Design review of a minibinder against a Streptomyces ester cyclase

The binder covered a largely hydrophobic surface of a Streptomyces ester cyclase, formed by several strands and the helices and loops near the start of the chain. The binder itself was an 86-residue miniprotein of helices and strands. All structures and binding outcomes here were computed, and none was measured.

Target sequence: MRRWARLLPEIEQTMAAFGGVTITVDLGPIIDGDSIAARWTMRATYNGGIPHATAPVGTKISFSGHDILRVADGRFVEYWTCTDILDGLAQLGAVSGPNGPARH

Starting binder sequence: SIRIKFSKDDFTAVVDILAVIKILIPEFNQFDAVIKAIKDLLKSDEDKSQELSINGYKLKITVYNDEDDPDDDVKIIEIELTKLDN

Modelled complex:
């Protein structure tokens, strides 16, 4: 199936491109009623394979995100995330961003 | 225990899962083990789950096909954290 082939290569390609993944929570969790919020930073080592990237294998990258989790009746009912993957791609030279490759 | 359901199967879902676990369990540091479990589950043709022990919690990861998409090119990654009483 064309959809299966497209999804599988994207998942494996992306997962293979980053090794040594760690996450730290920079702020939070902040709990207000039914809502939980936090800021986090992902850190990883680039293993190659991202299209258009100019960074060498072994480059350290990091990007941040914010999560909001809403709970009702003991279950997570809503999940909001803002993940700055474009910052990570810009560090690799694969795209342009606010803090992209021209920052040197 | 906490049950969380993710409706996408790309790398964004993997990062999001790791972040949620880290937010809820500040001492969590088994990132590679969770990533490997998700990768292995995504390669399986069966609906399967794996369980990991994380800092006094049981993490159950389940991957299954989205039943609302009968062609089923979309997978759902579901996690469940249960506090262990030892």
């Amino acid at each position: 199936m064309r959809r299966w082939a497209r999804l599988l290569p994207e998942i494996e390609q992306t997962m293979a491109a980053f090794g040594g993944v760690t996450i730290t929570v920079d702020l939070g969790p902040i709990i207000d009623g039914d809502s939980i919020a936090a800021r986090w930073t992902m850190r990883a080592t680039y293993n190659g394979g991202i299209p258009h990237a100019t960074a060498p294998v072994g480059t350290k990258i990091s990007f941040s995100g914010h999560d909001i989790l809403r709970v009702a009746d003991g279950r997570f009912v809503e999940y909001w995330t803002c993940t700055d993957i474009l910052d990570g791609l810009a560090q690799l030279g694969a795209v342009s961003g606010p803090n992209g490759p021209a920052r040197h | 225990s906490i049950r969380i359901k993710f409706s996408k199967d790309d790398f964004t879902a993997v990062v999001d899962i790791l972040a949620v676990i880290k937010i809820l369990i500040p001492e969590f540091n088994q990132f590679d083990a969770v990533i490997k479990a998700i990768k292995d589950l995504l390669k399986s043709d069966e609906d399967k789950s794996q369980e990991l022990s994380i800092n006094g919690y049981k993490l159950k990861i389940t991957v299954y096909n989205d039943e609302d998409d009968p062609d089923d090119d979309v997978k759902i990654i579901e996690i469940e954290l249960t506090k262990l009483d030892n």

At the start, the binder's first helix lay across the target's Ile23, Ala38, Trp40 and Tyr79. Its second helix covered the target's Ile11, Met15 and Val21, and its N-terminal segment rested on Phe76 and Tyr79. Each design was made from, and compared with, the best so far, called the reference.

The D32E variant was predicted to keep the affinity of the reference. Asp32, in the binder's second helix, had only grazed the target's Gly20 and Val21. The longer glutamate reached the backbone of Gly20 with a hydrogen bond, but such a bond at the rim may do little more than replace one to water. The change was not kept.

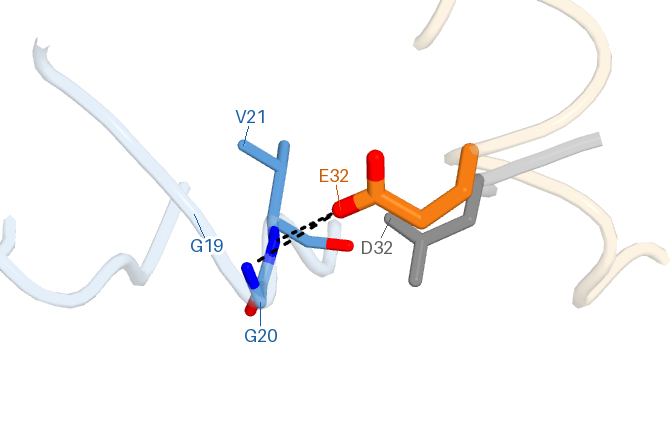
D32E beside the target's Gly19, Gly20 and Val21, with the old side chain gray, the new one orange and target residues blue. Only one of the repeated predictions is pictured each time, with dashes for its possible hydrogen bonds; some don't hold up in repeat predictions, and the text doesn't count them.

In the modelled complex, the F11P, V15M and K75R variant bound more favorably than the reference. In the loop before the binder's first helix, Phe11 had lain against the target's Thr14, Met15, Phe18 and Met42, whereas proline sat on Leu8. Within that helix, methionine at 15 gave up valine's contact with the target's Trp40, kept Phe63 and reached Phe18, Met42 and Ile85. Its flexible chain thus took over part of the phenylalanine's hydrophobic patch, which suggests that the two changes complemented each other. Strand position 75 had no lasting target contact either way. The credit could not be divided, and all three changes entered the reference.

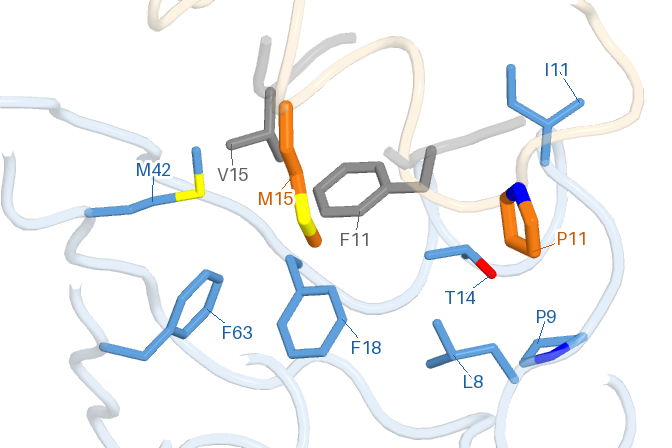
F11P and V15M with the target's Leu8, Thr14, Phe18, Met42 and Phe63.

R3S seemed inconsequential for predicted binding. Arginine and serine alike only brushed the target's Phe76 from the binder's first strand, so the long, charged side chain was probably contributing little. The reference stayed as it was.

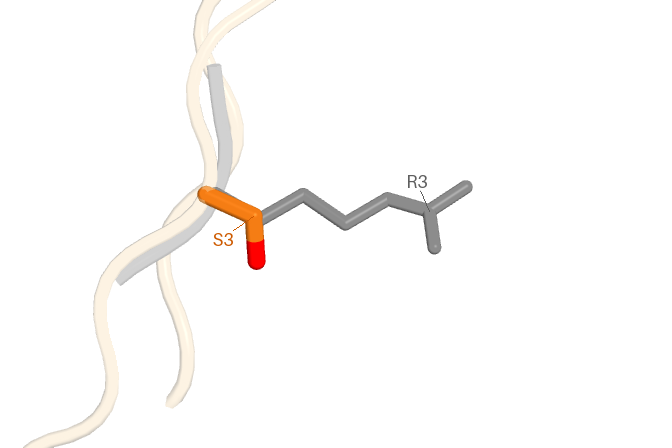
R3S, with no target residue near enough to be drawn.

The next design carried I23Q and K39A, and the computed outcome was a steep decline. Ile23, in the binder's first helix, had fitted against the target's Ala38 and Asp67, while glutamine held only Ala38. In the second helix, alanine lost most of the contact that Lys39 had made with the target's Met15. Putting an amide in a mostly nonpolar site and removing packing could both have been costly. Neither change was kept.

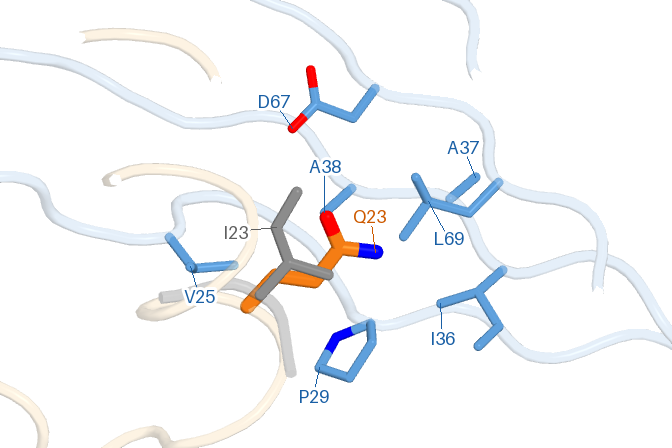
I23Q among the target's Val25, Ile36, Ala38, Asp67 and Leu69.

With L18K and I38V, the binder's engagement with the target was predicted to be severely impaired. Leu18, in the first helix, had lightly touched the target's Val21 and Ile23, and Ile38, in the second, had rested on the target's Met15. No reliable pose emerged, so the new contacts were unknown. A charge beside hydrophobic residues, together with a shorter side chain at 38, may have loosened the interface or the packing between the helices. Both changes were dropped.

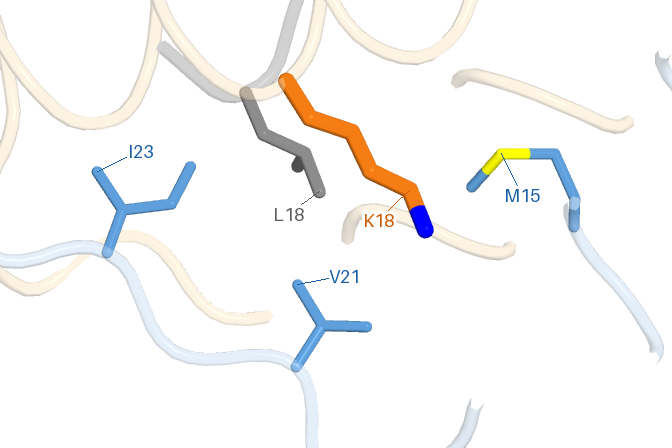
L18K near the target's Met15, Val21 and Ile23.

Calculations indicated that D16L, L18I and K39L strongly disfavored complex formation. The binder's Asp16 had been at the fringe of the target's Tyr79, Thr81 and Thr83, Leu18 had skimmed Val21 and Ile23, and Lys39 had leaned on the target's Met15. This variant could not be placed with confidence either, and the light original contacts did not explain so large a loss. Adding hydrophobic side chains was evidently not enough, and the design was set aside.

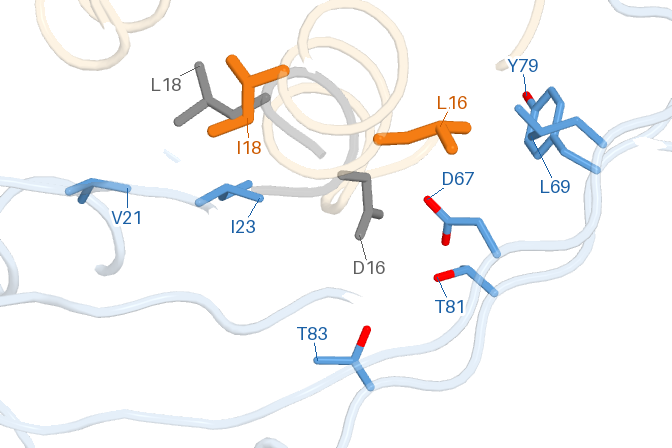
D16L and L18I with the target's Val21, Ile23, Tyr79, Thr81 and Thr83.

The I2P variant was predicted to gain affinity for the target. Both isoleucine and proline, in the binder's N-terminal loop, packed against the target's Phe76, so no new partner accounted for the gain. Proline stacks well on aromatic rings and restricts the backbone, and either property might have helped at a chain end. This design became the reference.

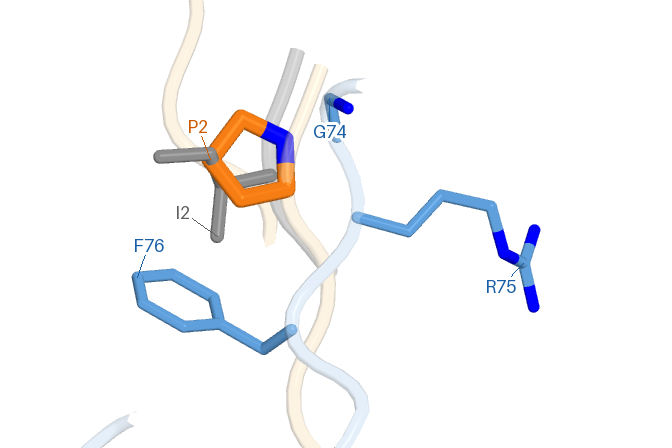
I2P beside the target's Gly74, Arg75 and Phe76.

When D32E was modelled on this newer reference, the variant bound less favorably. The binder's Asp32 had no persistent target contact here, and glutamate merely grazed Gly20, without the earlier hydrogen bond. Elsewhere, the binder's Asp16 traded a salt bridge with the target's Arg2 for a hydrogen bond to Thr83, and Pro11 lost the target's Ala5. The different outcome may have reflected these distant adjustments more than the glutamate itself. Asp32 was retained.

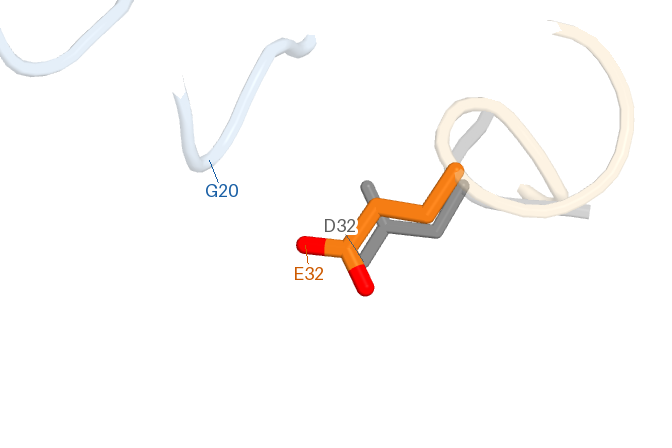
D32E near the target's Gly20.

Together, I4V and L42K appeared unfavorable to binding in the prediction. Valine in the binder's first strand kept isoleucine's contacts with the target's Phe76 and Tyr79. In the second helix, lysine left the target's Ile11, which Leu42 had covered, to lie on Met15 and Glu12 and form a salt bridge with the latter. The binder's Lys8 lost its own bridge to Glu12, so the design may simply have swapped ion pairs while giving up hydrophobic contact. It was not carried forward.

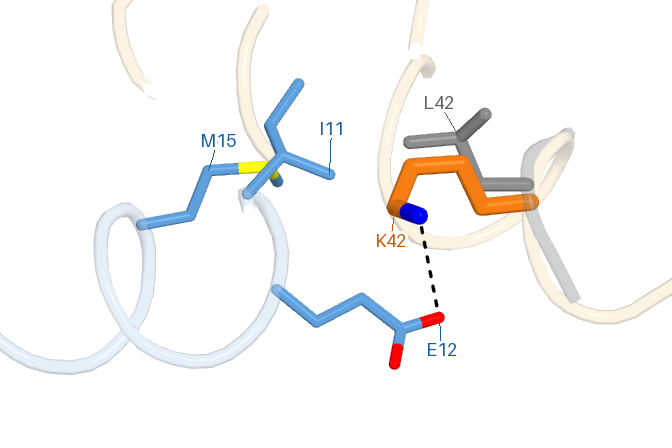
L42K with the target's Ile11, Glu12 and Met15.

F6V and I35Q were introduced together, and the predicted outcome was a large decline. Position 6, in the binder's first strand, still met the target's Tyr79, and position 35, in the second helix, still met Val21, although the salt bridge from binder Asp16 to target Arg2 disappeared. Valine offers less surface than an aromatic ring, and glutamine is a poorer partner for a hydrocarbon side chain, so the same contacts may have been worth less. The reference was unchanged.

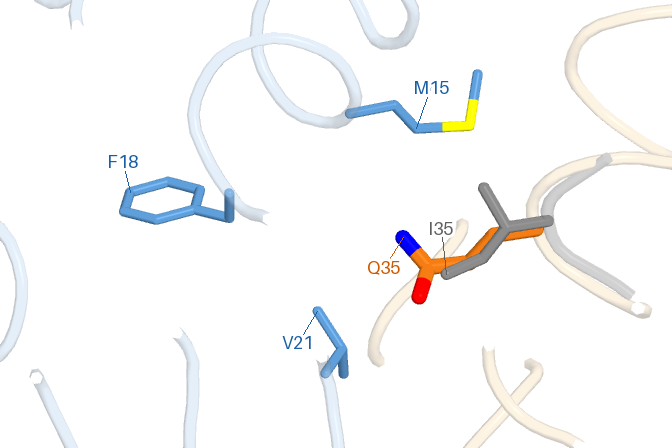
I35Q with the target's Met15, Phe18 and Val21.

With R3D and D10T in the binder, engagement was expected to be impaired. Position 3 remained in only glancing contact with the target's Phe76. The binder's loop residue Asp10 had formed a salt bridge with the target's Arg2, whereas threonine only brushed Ile11, and the bridge from binder Asp16 to Arg2 vanished too. Since R3S had been neutral, losing these ion pairs was the likelier cause, though an aspartate at 3 could have had its own cost. Neither change was adopted.

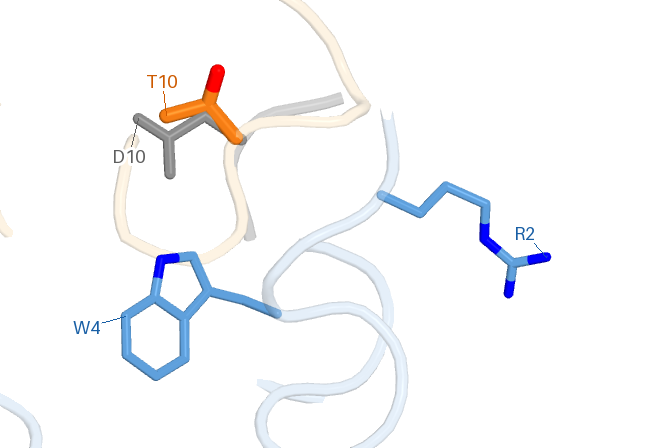
D10T near the target's Arg2 and Trp4.

The calculations showed V14I and A19V favoring complex formation. Both modestly enlarged side chains in the binder's first helix. Isoleucine at 14 kept the target's Ile11 and Met15, while valine at 19 kept Trp40 and added the target's Ile23. Nearby packing adjusted, with the binder's Ile35 moving from the target's Val21 to its Met15. The extra carbon plausibly filled gaps in the hydrophobic interface, although neither change was tested alone. Both were carried into the reference.

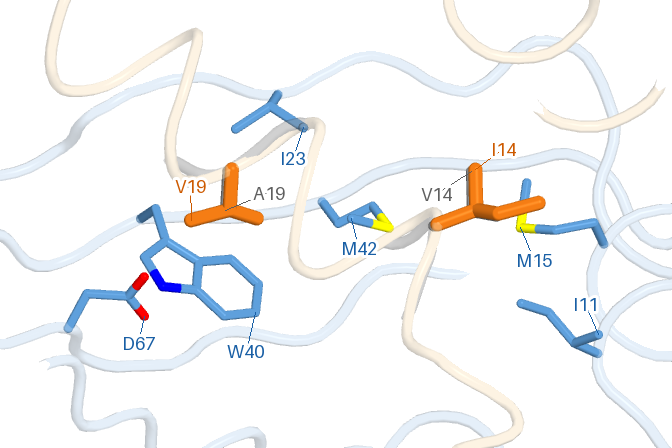
A19V and V14I with the target's Ile11, Met15, Ile23 and Trp40.

The K22L, I23T and L24I variant was predicted to lose much affinity. Along the binder's first helix, leucine at 22 extended lysine's contact with the target's Ile23 to Thr24 and Val25, and isoleucine at 24 kept Leu69 and Phe76. Threonine at 23 hydrogen-bonded to the target's Asp67 and touched Leu69, but left Ala38. As with glutamine earlier, a polar residue may have been a poor substitute for isoleucine's packing, even with a hydrogen bond. The changes were discarded.

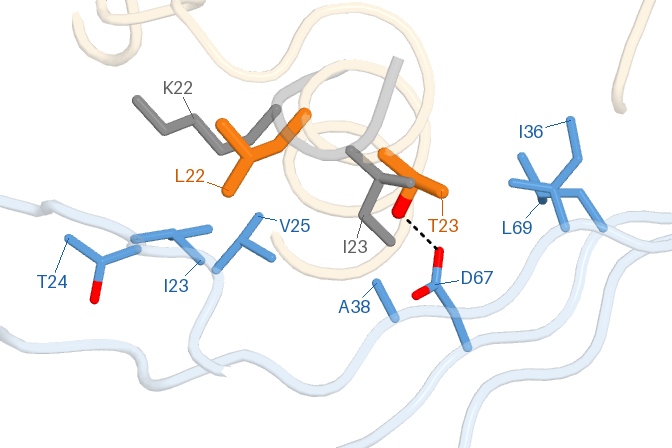
I23T and K22L with the target's Ile23, Thr24, Val25, Ala38 and Asp67.

In the modelled complex, the I4S and V19M variant bound far less favorably than the reference. Serine at binder position 4 kept the target's Phe76 but lost Tyr79, removing hydrophobic cover from an aromatic patch. Methionine at 19 met the same partners as valine, the target's Ile23 and Trp40, and may have been too long for the space. Either could explain the loss, and neither was kept.

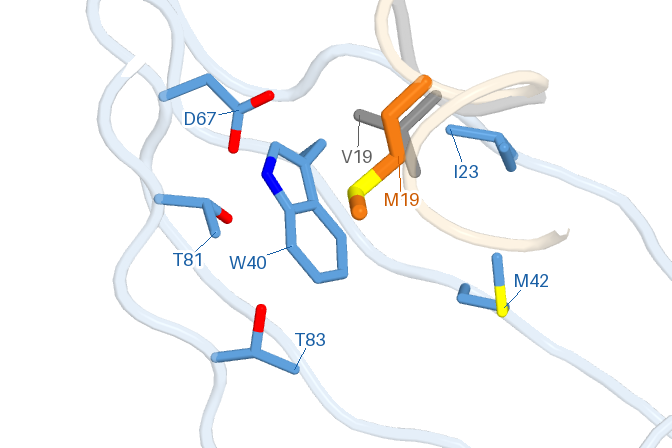
V19M among the target's Ile23, Trp40, Met42 and Asp67.

V20L with I23K seemed highly unfavorable to predicted binding. In the binder's first helix, Val20 had sat against the target's Leu69 and Tyr79, and Ile23 against Ala38 and Asp67. The variant yielded no trustworthy pose, so there was no evidence that lysine could pair with Asp67. Burying a charge, or crowding the site with leucine, may have prevented the helix from seating. The reference stood.

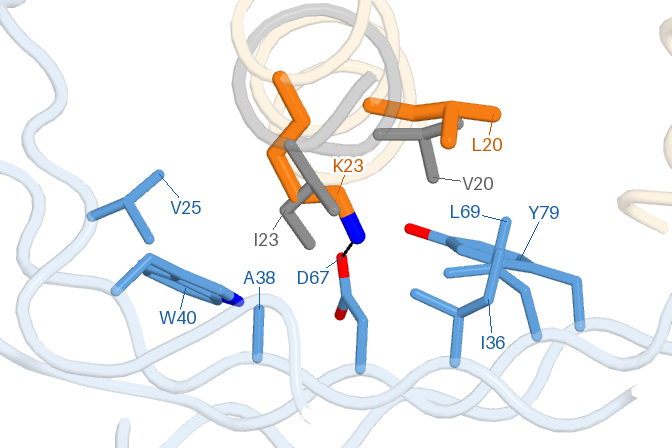
V20L and I23K with the target's Ala38, Trp40, Asp67, Leu69 and Tyr79.

Another design combined I4Y and P11L, and the computed result was a sharp decline. The binder shifted on the target. Tyrosine at 4 only skimmed residues around the target's Arg2 and Tyr79, replacing isoleucine's firm contact with Phe76 and Tyr79, and the binder's Phe6 also lost Tyr79. Leucine at 11 met the target's Thr14 instead of Ala5 and Leu8. The bulky ring, a more flexible loop or both may have displaced the binder, and the design was dropped.

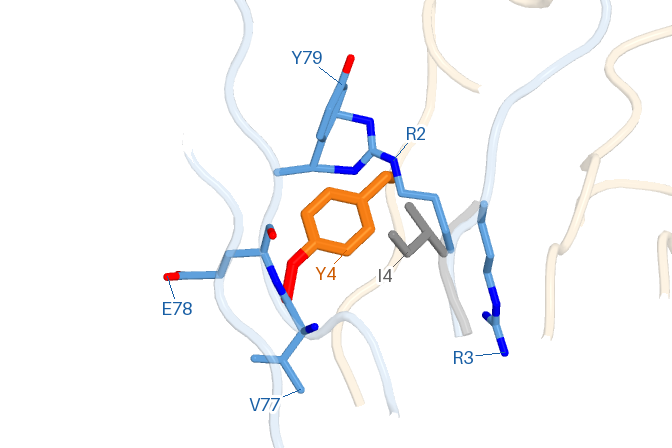
I4Y near the target's Arg2, Val77, Glu78 and Tyr79, with the old binder laid onto the new pose.

With D10E and I35K, engagement was predicted to be greatly impaired. Binder position 10 was by now only in passing contact with the target's Ile11, as either acid. Lysine at 35 replaced isoleucine's packing on the target's Met15 with hydrogen bonds to the backbone of Met15 and Phe18. The pose moved, and the binder's Pro11 lost the target's Ala5 and Leu8. Together with the I35Q design, this suggested that position 35 suited a nonpolar side chain. Neither change was retained.

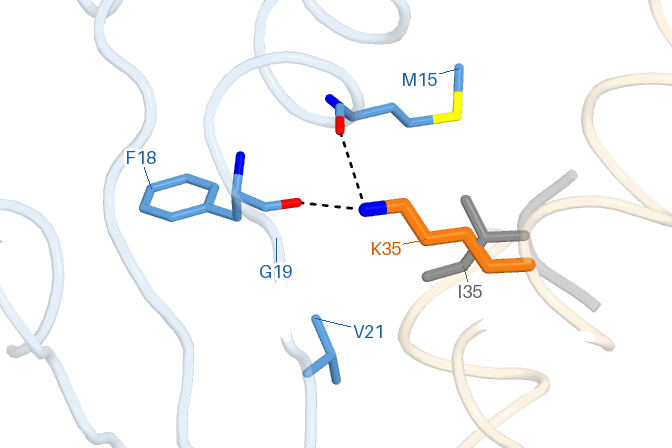
I35K with the target's Met15, Phe18, Gly19 and Val21.

Calculations indicated that I77P strongly disfavored complex formation. Ile77, in the binder's fourth strand, had hardly touched the target's Ile11, and proline made no sustained contact. Yet the pose shifted, and the binder's Pro11 and Thr12 lost contacts near the target's N-terminus. Proline lacks the backbone hydrogen needed for strand pairing, so it probably distorted the sheet supporting the interface. The change was not kept.

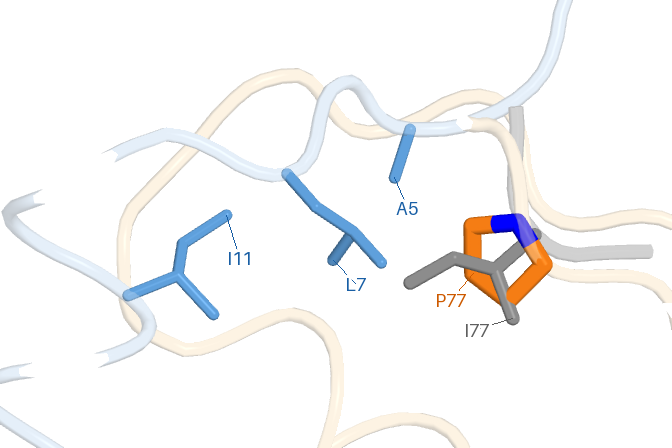
I77P near the target's Ala5, Leu7 and Ile11.

The best design overall carried I2P, F11P, V14I, V15M, A19V and K75R. It was predicted to bind far better than the starting binder, with a confidently modelled interface.

Final binder sequence: SPRIKFSKDDPTAIMDILVVIKILIPEFNQFDAVIKAIKDLLKSDEDKSQELSINGYKLKITVYNDEDDPDDDVRIIEIELTKLDN

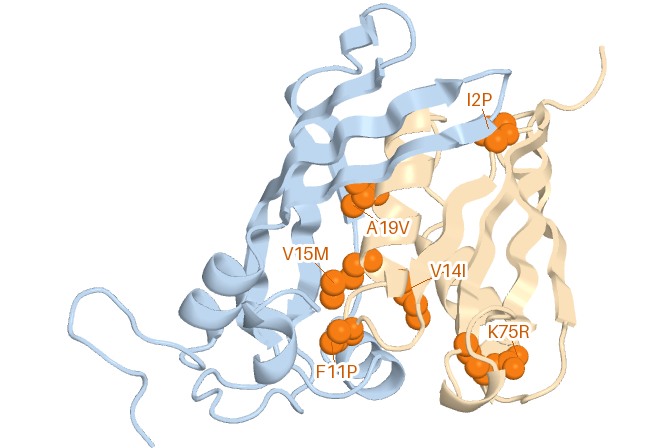
The final complex, with the target pale blue, the binder pale orange and side chains that differ from the start as orange spheres.

For this target, the predictions favor a closely fitted hydrophobic first helix: Ile14 against the target's Ile11 and Met15, methionine at 15 reaching Phe18 and Met42, Val19 on Trp40, Val20 and Leu24 on Leu69, and Ile23 against Ala38 and Asp67. The binder's Pro2, Ile4 and Phe6 cover the target's aromatic patch of Phe76 and Tyr79, while Pro11 meets Ala5 and Leu8. From the second helix, nonpolar Phe31, Ile35 and Leu42 cover the target's Val21, Met15 and Ile11, respectively. Polar contacts fit at the edge, where the binder's Lys8 pairs with the target's Glu12, and Thr12 and Asp16 engage Arg2.

The predictions argue against polar or charged residues at binder positions 23, 35 and 42, a much smaller or bulkier residue at 4, proline in the strand at 77, and glutamate at 32. All but the last two warnings rest on combined changes, so the blame is inferred. Overall, the calculations favor modest gains in hydrophobic fit over new hydrogen bonds or salt bridges made at the expense of packing.